# Designing a minibinder against a stress responsive protein from Eubacteriales

Target sequence: MIKHVVCQKFADKQDAQQAAEMLRALVGVIPSLKSMEVGIDFLGSERSYDLVLIAEFENEEGLHAYDAHPAHGEVRKFIRAHRTGTVSVDFYC

Starting binder sequence: GIEEAREIYRRLARLVREAKRLFRERGYDYDEADEFLRAAFRYFEEADAYLEEAERRGVPGARELRRRLRELIREAFRLLSDYD

Here is the predicted structure of the unmutated complex.
Amino acid sequence: MIKHVVCQKFADKQDAQQAAEMLRALVGVIPSLKSMEVGIDFLGSERSYDLVLIAEFENEEGLHAYDAHPAHGEVRKFIRAHRTGTVSVDFYC
Amino acid sequence: GIEEAREIYRRLARLVREAKRLFRERGYDYDEADEFLRAAFRYFEEADAYLEEAERRGVPGARELRRRLRELIREAFRLLSDYD
């Protein structure tokens, strides 16, 4: 199992909400995506990001399939157009 | 078979080199990167299917080529994707 964790930051908080909706809609559409949880930050501290996704895949091939999937590609276009920062961690579990 | 996988591996390697050259010359373009990424992954899937079967049958060199293929697709994704 692999966990894919990404935090995104946006200048406009409504874009974080939109991204979250688009990401959540991928569940059941992308076969390799075993699960996904998407959260919107409530704390708002100086080091806080605005959105986190936590996704699970069976293996690296599943992560690559997710990344290359057309449905994810549409979400990626939106996120790239509006995000101001991103960080990530990918780990075996 | 393994010969088909070798040919596909070479195509994937050429695609990665072309993507590097193009972005160096014209700069990074998200839509082109996505197109390259989709093509790269399709090549990977096709070659990996041949190599999975070849490994199952004990064909010499299949395991090593499969390892190289996985390294090459990882390189492609580092170049072409943010892993959003």

All structures and binding effects described here are computed, not measured.

## 1. Phe41→Val

In the starting design, our first incumbent, Phe41 on helix 2 rests against the target's His64, Ala65 and Ala68. Mutating it to valine is predicted to weaken binding, so the incumbent stays. The candidate cannot be placed reliably on the target, but a short, branched side chain plausibly fails to reach this patch.

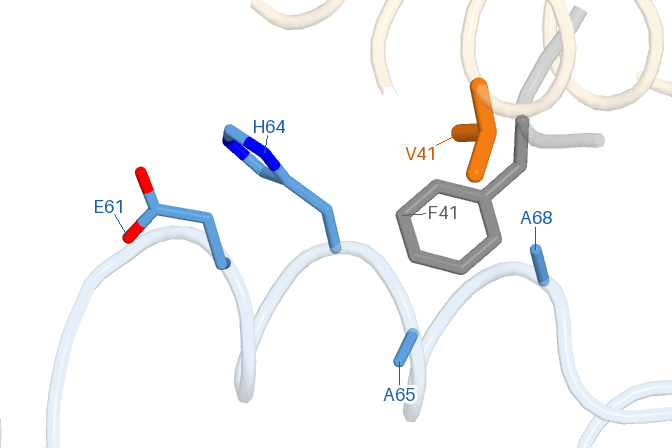
Phe41→Val, with the old side chain gray, the new one orange, and target Glu61, His64, Ala65 and Ala68 blue. Here and below, any dashes link polar atoms that lie close in one sampled model; the discussion ignores those that don't recur across predictions.

## 2. Tyr30→His, Asp34→Leu, Arg70→Ser

On helix 2, Tyr30 lies against target Arg80, and Asp34 forms salt bridges with target Arg76 and Arg80. Arg70, on helix 3, has no steady partner. Together the mutations are predicted to weaken binding and are dropped. No dependable bound structure emerges. Removing an acid beside two arginines may be costly, though no mutation is tested alone.

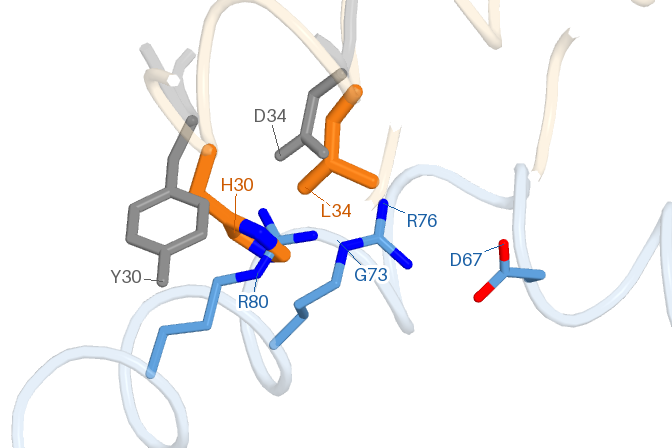
Tyr30→His and Asp34→Leu, overlaid on the earlier design's pose, near target Asp67, Arg76 and Arg80.

## 3. Tyr30→Asp, Asp84→Thr

Tyr30 contacts target Arg80. At the end of the binder's tail, Asp84 touches the target's Arg76, pairs with its Arg83, and makes backbone hydrogen bonds to its Tyr66 and His72. This candidate is predicted to strengthen binding and becomes the incumbent.

Asp30 now meets target Lys77 and forms a salt bridge with target Arg80, while Thr84 lies against target Asp67 and the tail's hydrogen bonds rearrange. Better charge matching at position 30 is a reasonable explanation, but the tail could matter as much.

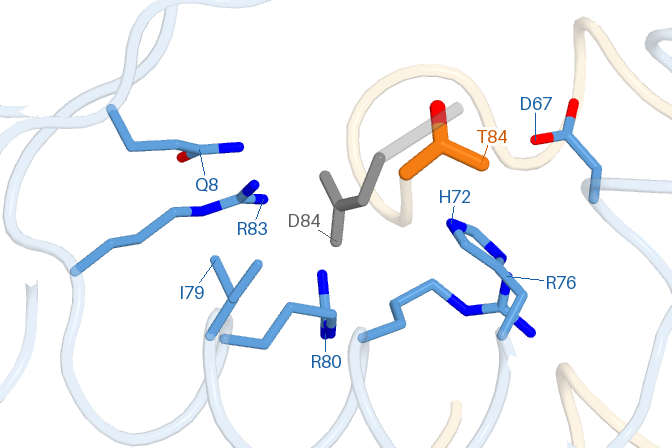
Asp84→Thr among target Asp67, His72, Arg76, Arg80 and Arg83.

## 4. Leu37→Val, Arg70→Ala, Arg74→Tyr

Leu37 on helix 2 touches target Ala68. On helix 3, Arg70 has no lasting contact and Arg74 pairs with target Glu60. The set is predicted to weaken binding greatly and is discarded. Its placement on the target is uncertain, so losing the charge pair with Glu60 is only a suspected cause.

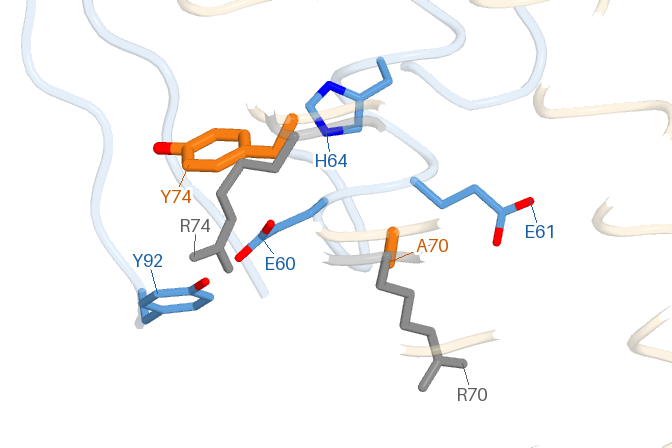
Arg74→Tyr and Arg70→Ala near target Glu60, Glu61, His64 and Tyr92.

## 5. Phe41→Thr

The incumbent's Phe41 covers target His64 and Ala65. Threonine is predicted to weaken binding, so phenylalanine remains. The new side chain only grazes target His64 and Ala68. Threonine and valine share a shape but differ in polarity, which suggests that their common problem is reach.

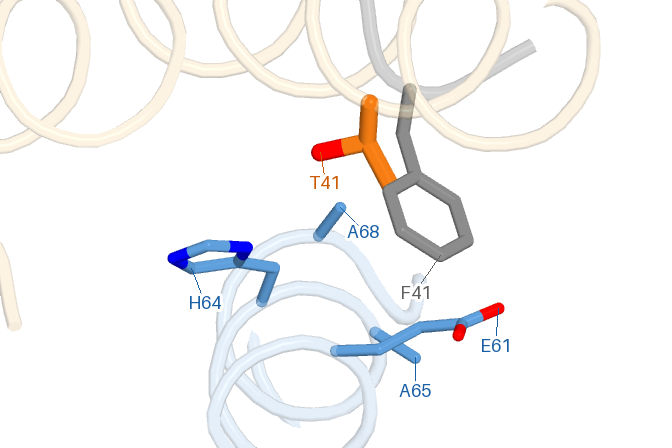
Phe41→Thr beside target Glu61, His64, Ala65 and Ala68.

## 6. Leu37→Lys, Phe41→Met

Leu37 sits against target Ala68, and Phe41 against target His64 and Ala65. Predicted binding is essentially unchanged, and the incumbent holds.

Met41 keeps both contacts, as a long nonpolar chain might. Lys37 still touches Ala68 and adds a salt bridge to target Asp67, but also approaches the positive target Arg76. Attraction and repulsion may roughly cancel.

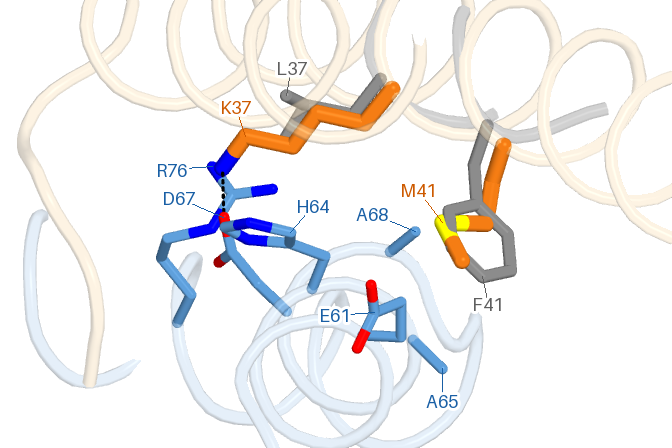
Phe41→Met and Leu37→Lys with target His64, Ala65, Asp67, Ala68 and Arg76.

## 7. Leu37→Lys, Tyr43→Leu, Tyr83→Gly

Leu37 contacts target Ala68, Tyr43 on helix 2 has no steady partner, and the tail's Tyr83 lies along target Arg76 and Arg80, hydrogen bonding to the former. The combination is predicted to strengthen binding, and all three mutations are carried forward.

Lys37 again pairs with target Asp67, and Leu43 stays off the interface. Gly83 makes backbone hydrogen bonds to target Gln8 and Arg83, while binder Asp82 gains a salt bridge to target Arg76 and binder Thr84 a backbone bond to target Tyr66. Small, flexible glycine may let the tail settle closer, although its contribution is not isolated.

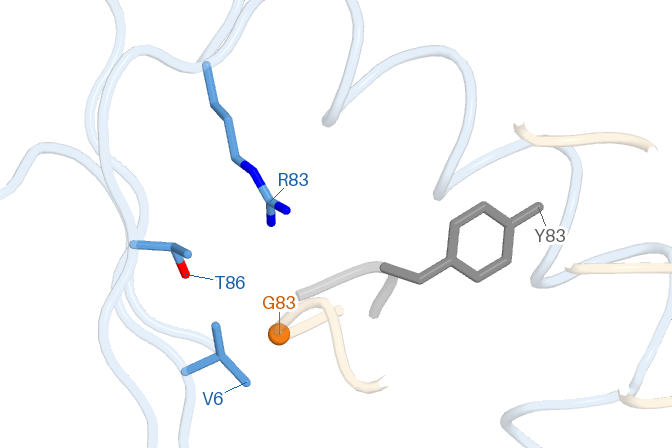
Tyr83→Gly, with the old binder overlaid on the new pose, near target Val6, Arg83 and Thr86.

## 8. Lys37→Arg

Lys37 touches the target's Asp67 and Ala68, pairing with the acid while sitting near target Arg76. Arginine is predicted to strengthen binding, giving a new incumbent. It preserves those contacts and also packs against Arg76, plausibly because flat guanidinium groups can stack despite their like charges. Elsewhere, binder Phe41 reaches target Ala68 and binder Thr84 gains a hydrogen bond to target Arg76.

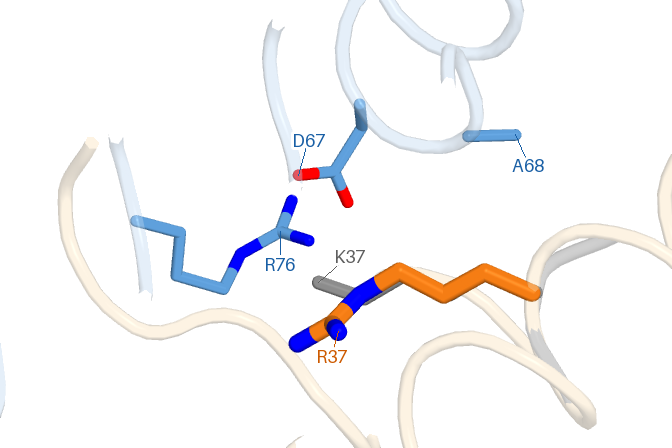
Lys37→Arg beside target Asp67, Ala68 and Arg76.

## 9. Phe41→Met

Phe41 now spans target His64, Ala65 and Ala68. Methionine leaves predicted binding about the same and is not adopted. It covers the same residues, so this patch seems to need nonpolar reach more than an aromatic ring. Binder Thr84 loses its hydrogen bond to target Arg76 at no evident cost.

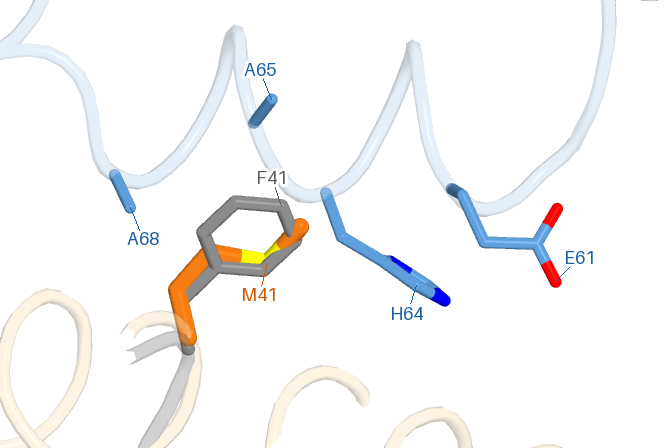
Phe41→Met facing target Glu61, His64, Ala65 and Ala68.

## 10. Ile73→Lys

Ile73 on helix 3 leans on target His64. With lysine, binding is predicted to weaken, so isoleucine stays. Lys73 still meets His64, but binder Phe44 loses target Glu61, and binder Phe77 trades target Ala68 for Leu63. A charge here probably unsettles the neighbouring nonpolar packing.

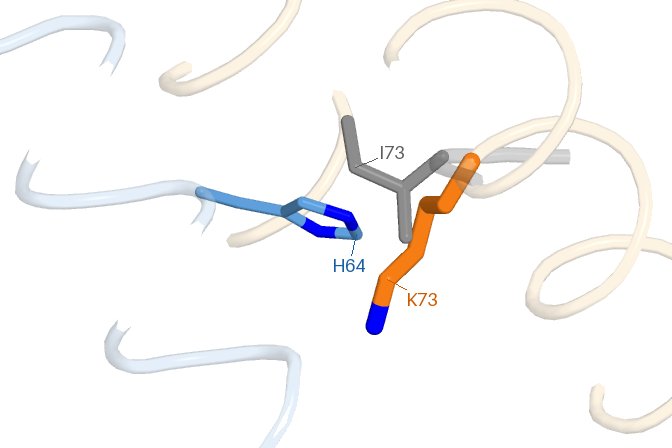
Ile73→Lys next to target His64.

## 11. Thr84→Val

Thr84 hydrogen bonds to target His72 and Arg76, makes backbone bonds to target Tyr66 and His72, and touches target Arg76 and Ile79. The mutation is predicted to weaken binding and is set aside.

Val84 packs in much the same place, with backbone bonds now to target His4 and His72, but the side-chain hydrogen bonds vanish. Because valine has a methyl where threonine has a hydroxyl, that hydroxyl is the likely contributor.

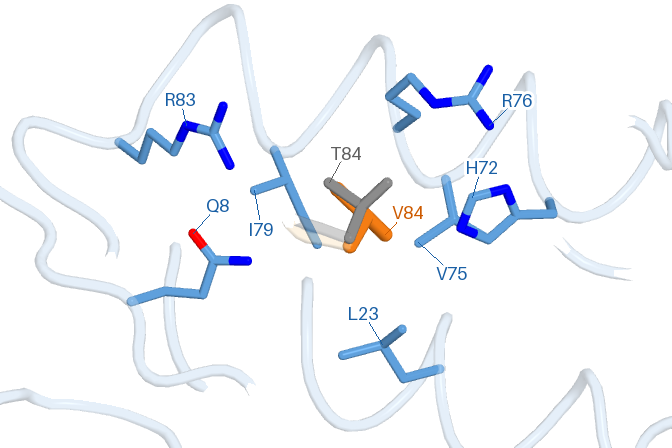
Thr84→Val among target Gln8, His72, Arg76 and Ile79.

## 12. Asp82→Asn

The tail's Asp82 contacts target Arg76 and Arg80, forming a salt bridge with the former, and makes a backbone bond to target Arg83. It also lies near the like-charged target Asp67. Asparagine is predicted to weaken binding, and the incumbent stands. The packing survives, but the salt bridge and backbone bond do not. With size nearly constant, the missing negative charge is the probable cause.

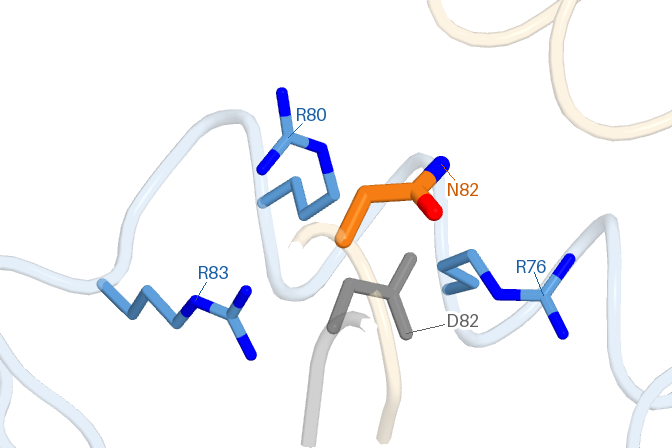
Asp82→Asn with target Arg76, Arg80 and Arg83.

## 13. Glu18→Lys, Phe41→Met, Arg70→Lys

Neither Glu18 on helix 1 nor Arg70 steadily touches the target, whereas Phe41 covers target His64, Ala65 and Ala68. These mutations are predicted to strengthen binding, and the candidate takes over as incumbent.

Met41 retains the patch, Lys70 brushes target Glu61, Lys18 finds no partner, and binder Tyr28 reaches target Arg80. Since methionine alone is neutral in candidate 9, the gain presumably involves one or both lysines, though the contacts offer little explanation.

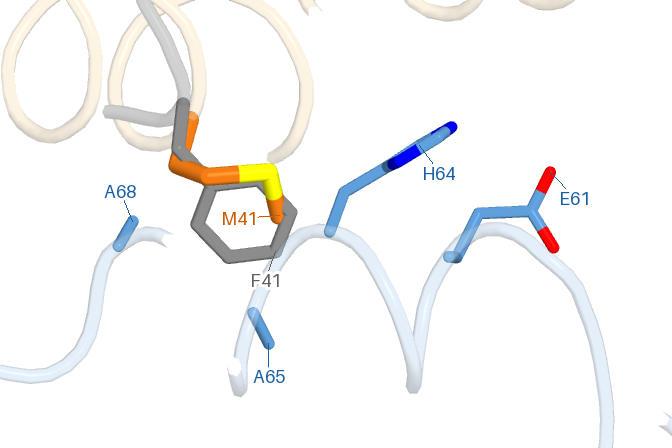
Phe41→Met against target Glu61, His64, Ala65 and Ala68.

## 14. Arg37→Lys, Arg57→Glu

Arg37 packs against target Asp67, Ala68 and Arg76, while Arg57, further along helix 2, is off the interface. The pair is predicted to weaken binding, so both arginines stay. Lys37 keeps the salt bridge to Asp67 but no longer packs against Arg76. This mirrors candidate 8 and points to position 37, without excluding an effect of Glu57.

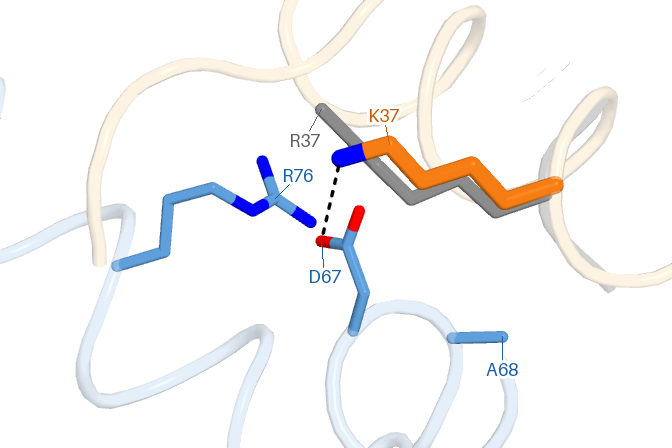
Arg37→Lys beside target Asp67, Ala68 and Arg76.

## 15. Arg38→Pro

Arg38 on helix 2 makes only glancing contact with target Ala68. Proline is predicted to strengthen binding and enters the incumbent.

Pro38 is just as peripheral, but other contacts shift. Binder Asp34 switches its salt bridge from target Arg76 to Arg80, binder Gly83 gains a backbone bond to target Thr86, and binder Arg37 loses its salt bridge to target Asp67. Proline usually disturbs a helix and may reposition this one usefully, but its own contacts do not explain the gain.

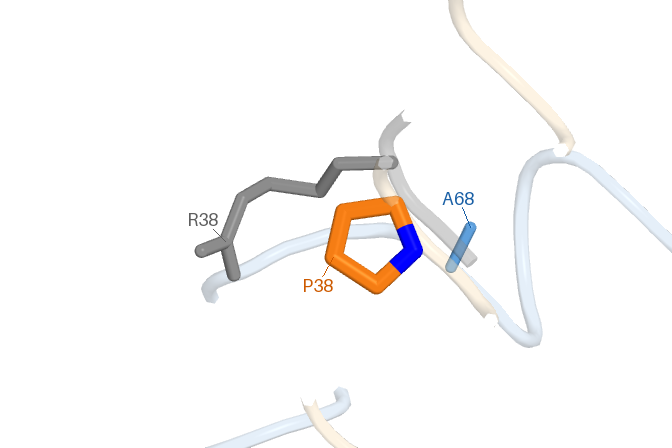
Arg38→Pro near target Ala68.

## 16. Phe44→Gln, Arg74→Phe

Phe44 on helix 2 rests on target Glu61, and Arg74 pairs with target Glu60. Binding is predicted to weaken sharply, and neither mutation is kept. Gln44 hardly reaches Glu61, while Phe74 touches Glu60 without balancing its charge. Candidate 4 also removes Arg74 and suffers a large predicted loss, which implicates the salt bridge, although neither candidate isolates it.

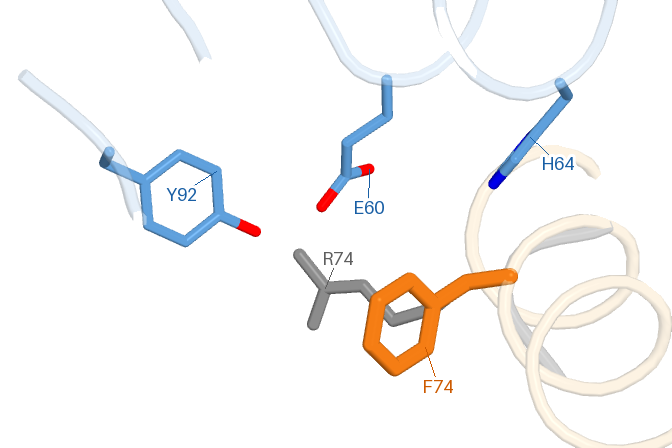
Arg74→Phe with target Glu60, His64 and Tyr92.

## 17. Asp82→Ala

Asp82 has a salt bridge to target Arg76 and a backbone bond to target Arg83. Trimming it to alanine is predicted to weaken binding, so aspartate remains. Ala82 keeps the backbone bond and still touches Arg76, but cannot pair with it. As with asparagine, charge appears to be what is missing.

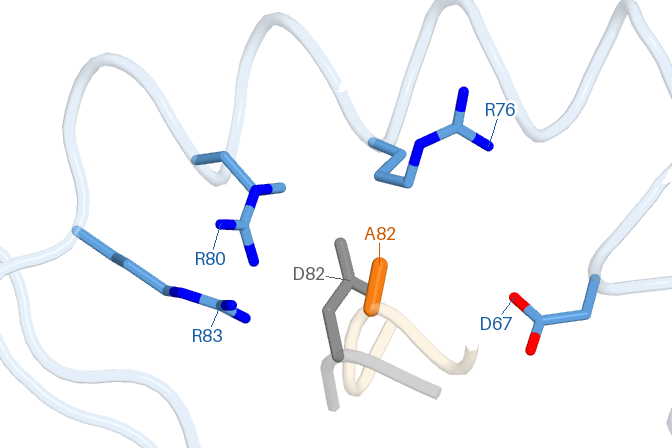
Asp82→Ala among target Asp67, Arg76, Arg80 and Arg83.

## 18. Asp34→Glu, Lys70→Pro

Asp34 pairs with target Arg80, and Lys70 lies against target Glu61. This candidate is predicted to weaken binding severely and is rejected. Glu34 pairs with target Arg76 instead, binder Asp82 moves from target Arg76 to Arg80, and Pro70 has no steady contact. Proline may distort helix 3, which carries Ile73, Arg74 and Phe77, but the exchanged salt bridges could also contribute.

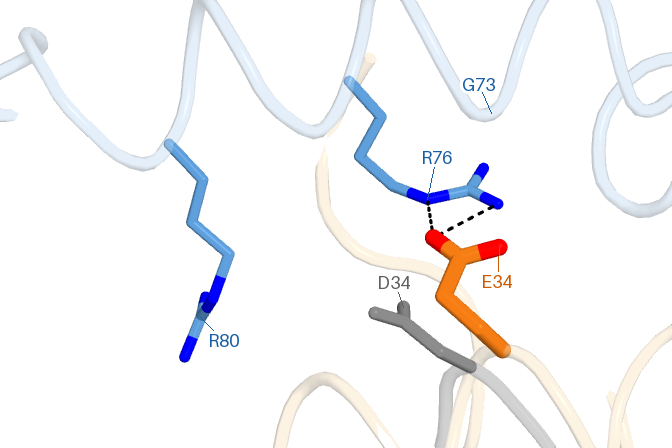
Asp34→Glu near target Gly73, Arg76 and Arg80.

## 19. Asp82→Glu

Once more, Asp82 starts out paired with target Arg76 and backbone bonded to target Arg83. Glutamate makes no appreciable difference to predicted binding, and the incumbent is retained. Glu82 keeps the backbone bond and pairs with target Arg80, while binder Asp34 picks up Arg76. Either acid apparently suits this cluster of arginines.

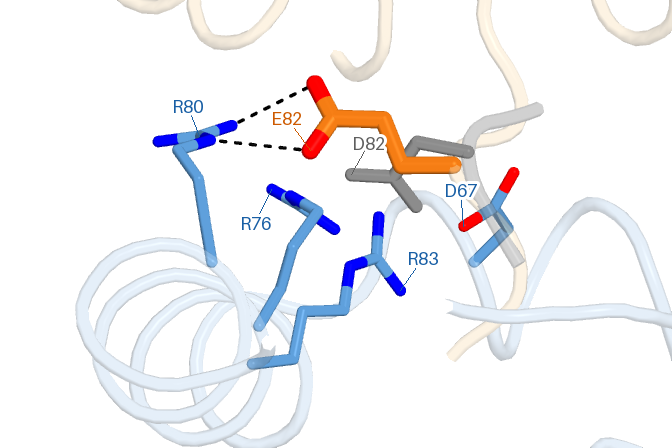
Asp82→Glu among target Asp67, Arg76, Arg80 and Arg83.

## What this target wants from a binder

The best design overall is candidate 15, predicted to bind far more strongly than the start. It carries Glu18→Lys, Tyr30→Asp, Leu37→Arg, Arg38→Pro, Phe41→Met, Tyr43→Leu, Arg70→Lys, Tyr83→Gly and Asp84→Thr.

Final binder sequence: GIEEAREIYRRLARLVRKAKRLFRERGYDDDEADEFRPAAMRLFEEADAYLEEAERRGVPGARELRRRLKELIREAFRLLSDGT

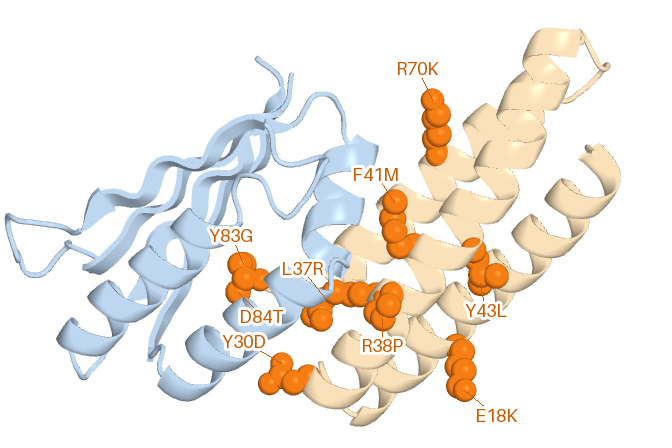
The final complex, with the target pale blue, the binder pale orange, and side chains that differ from the start as orange spheres.

The predictions favor a nonpolar centre over the target's His64, Ala65 and Ala68, supplied by methionine or phenylalanine at binder position 41 together with Ile73 and Phe77. Beside it, position 37 does better with arginine than lysine, and position 38 with proline than arginine.

Around that centre, they favor complementary charges. Binder acids at 30, 34 and 82 face target Arg76 and Arg80, with the clearest evidence at 82. On the acidic side, binder Arg74 pairs with target Glu60, while binder Phe44 and Lys70 contact target Glu61. The favored tail ends in Gly83 and Thr84, combining backbone hydrogen bonds with a hydroxyl for target His72.

In the binder, the predictions argue against short branched residues at 41, lysine at 73, an uncharged residue at 82 and valine at 84. Less directly, because other mutations accompany them, they also discourage replacing Arg74 or putting proline at 70.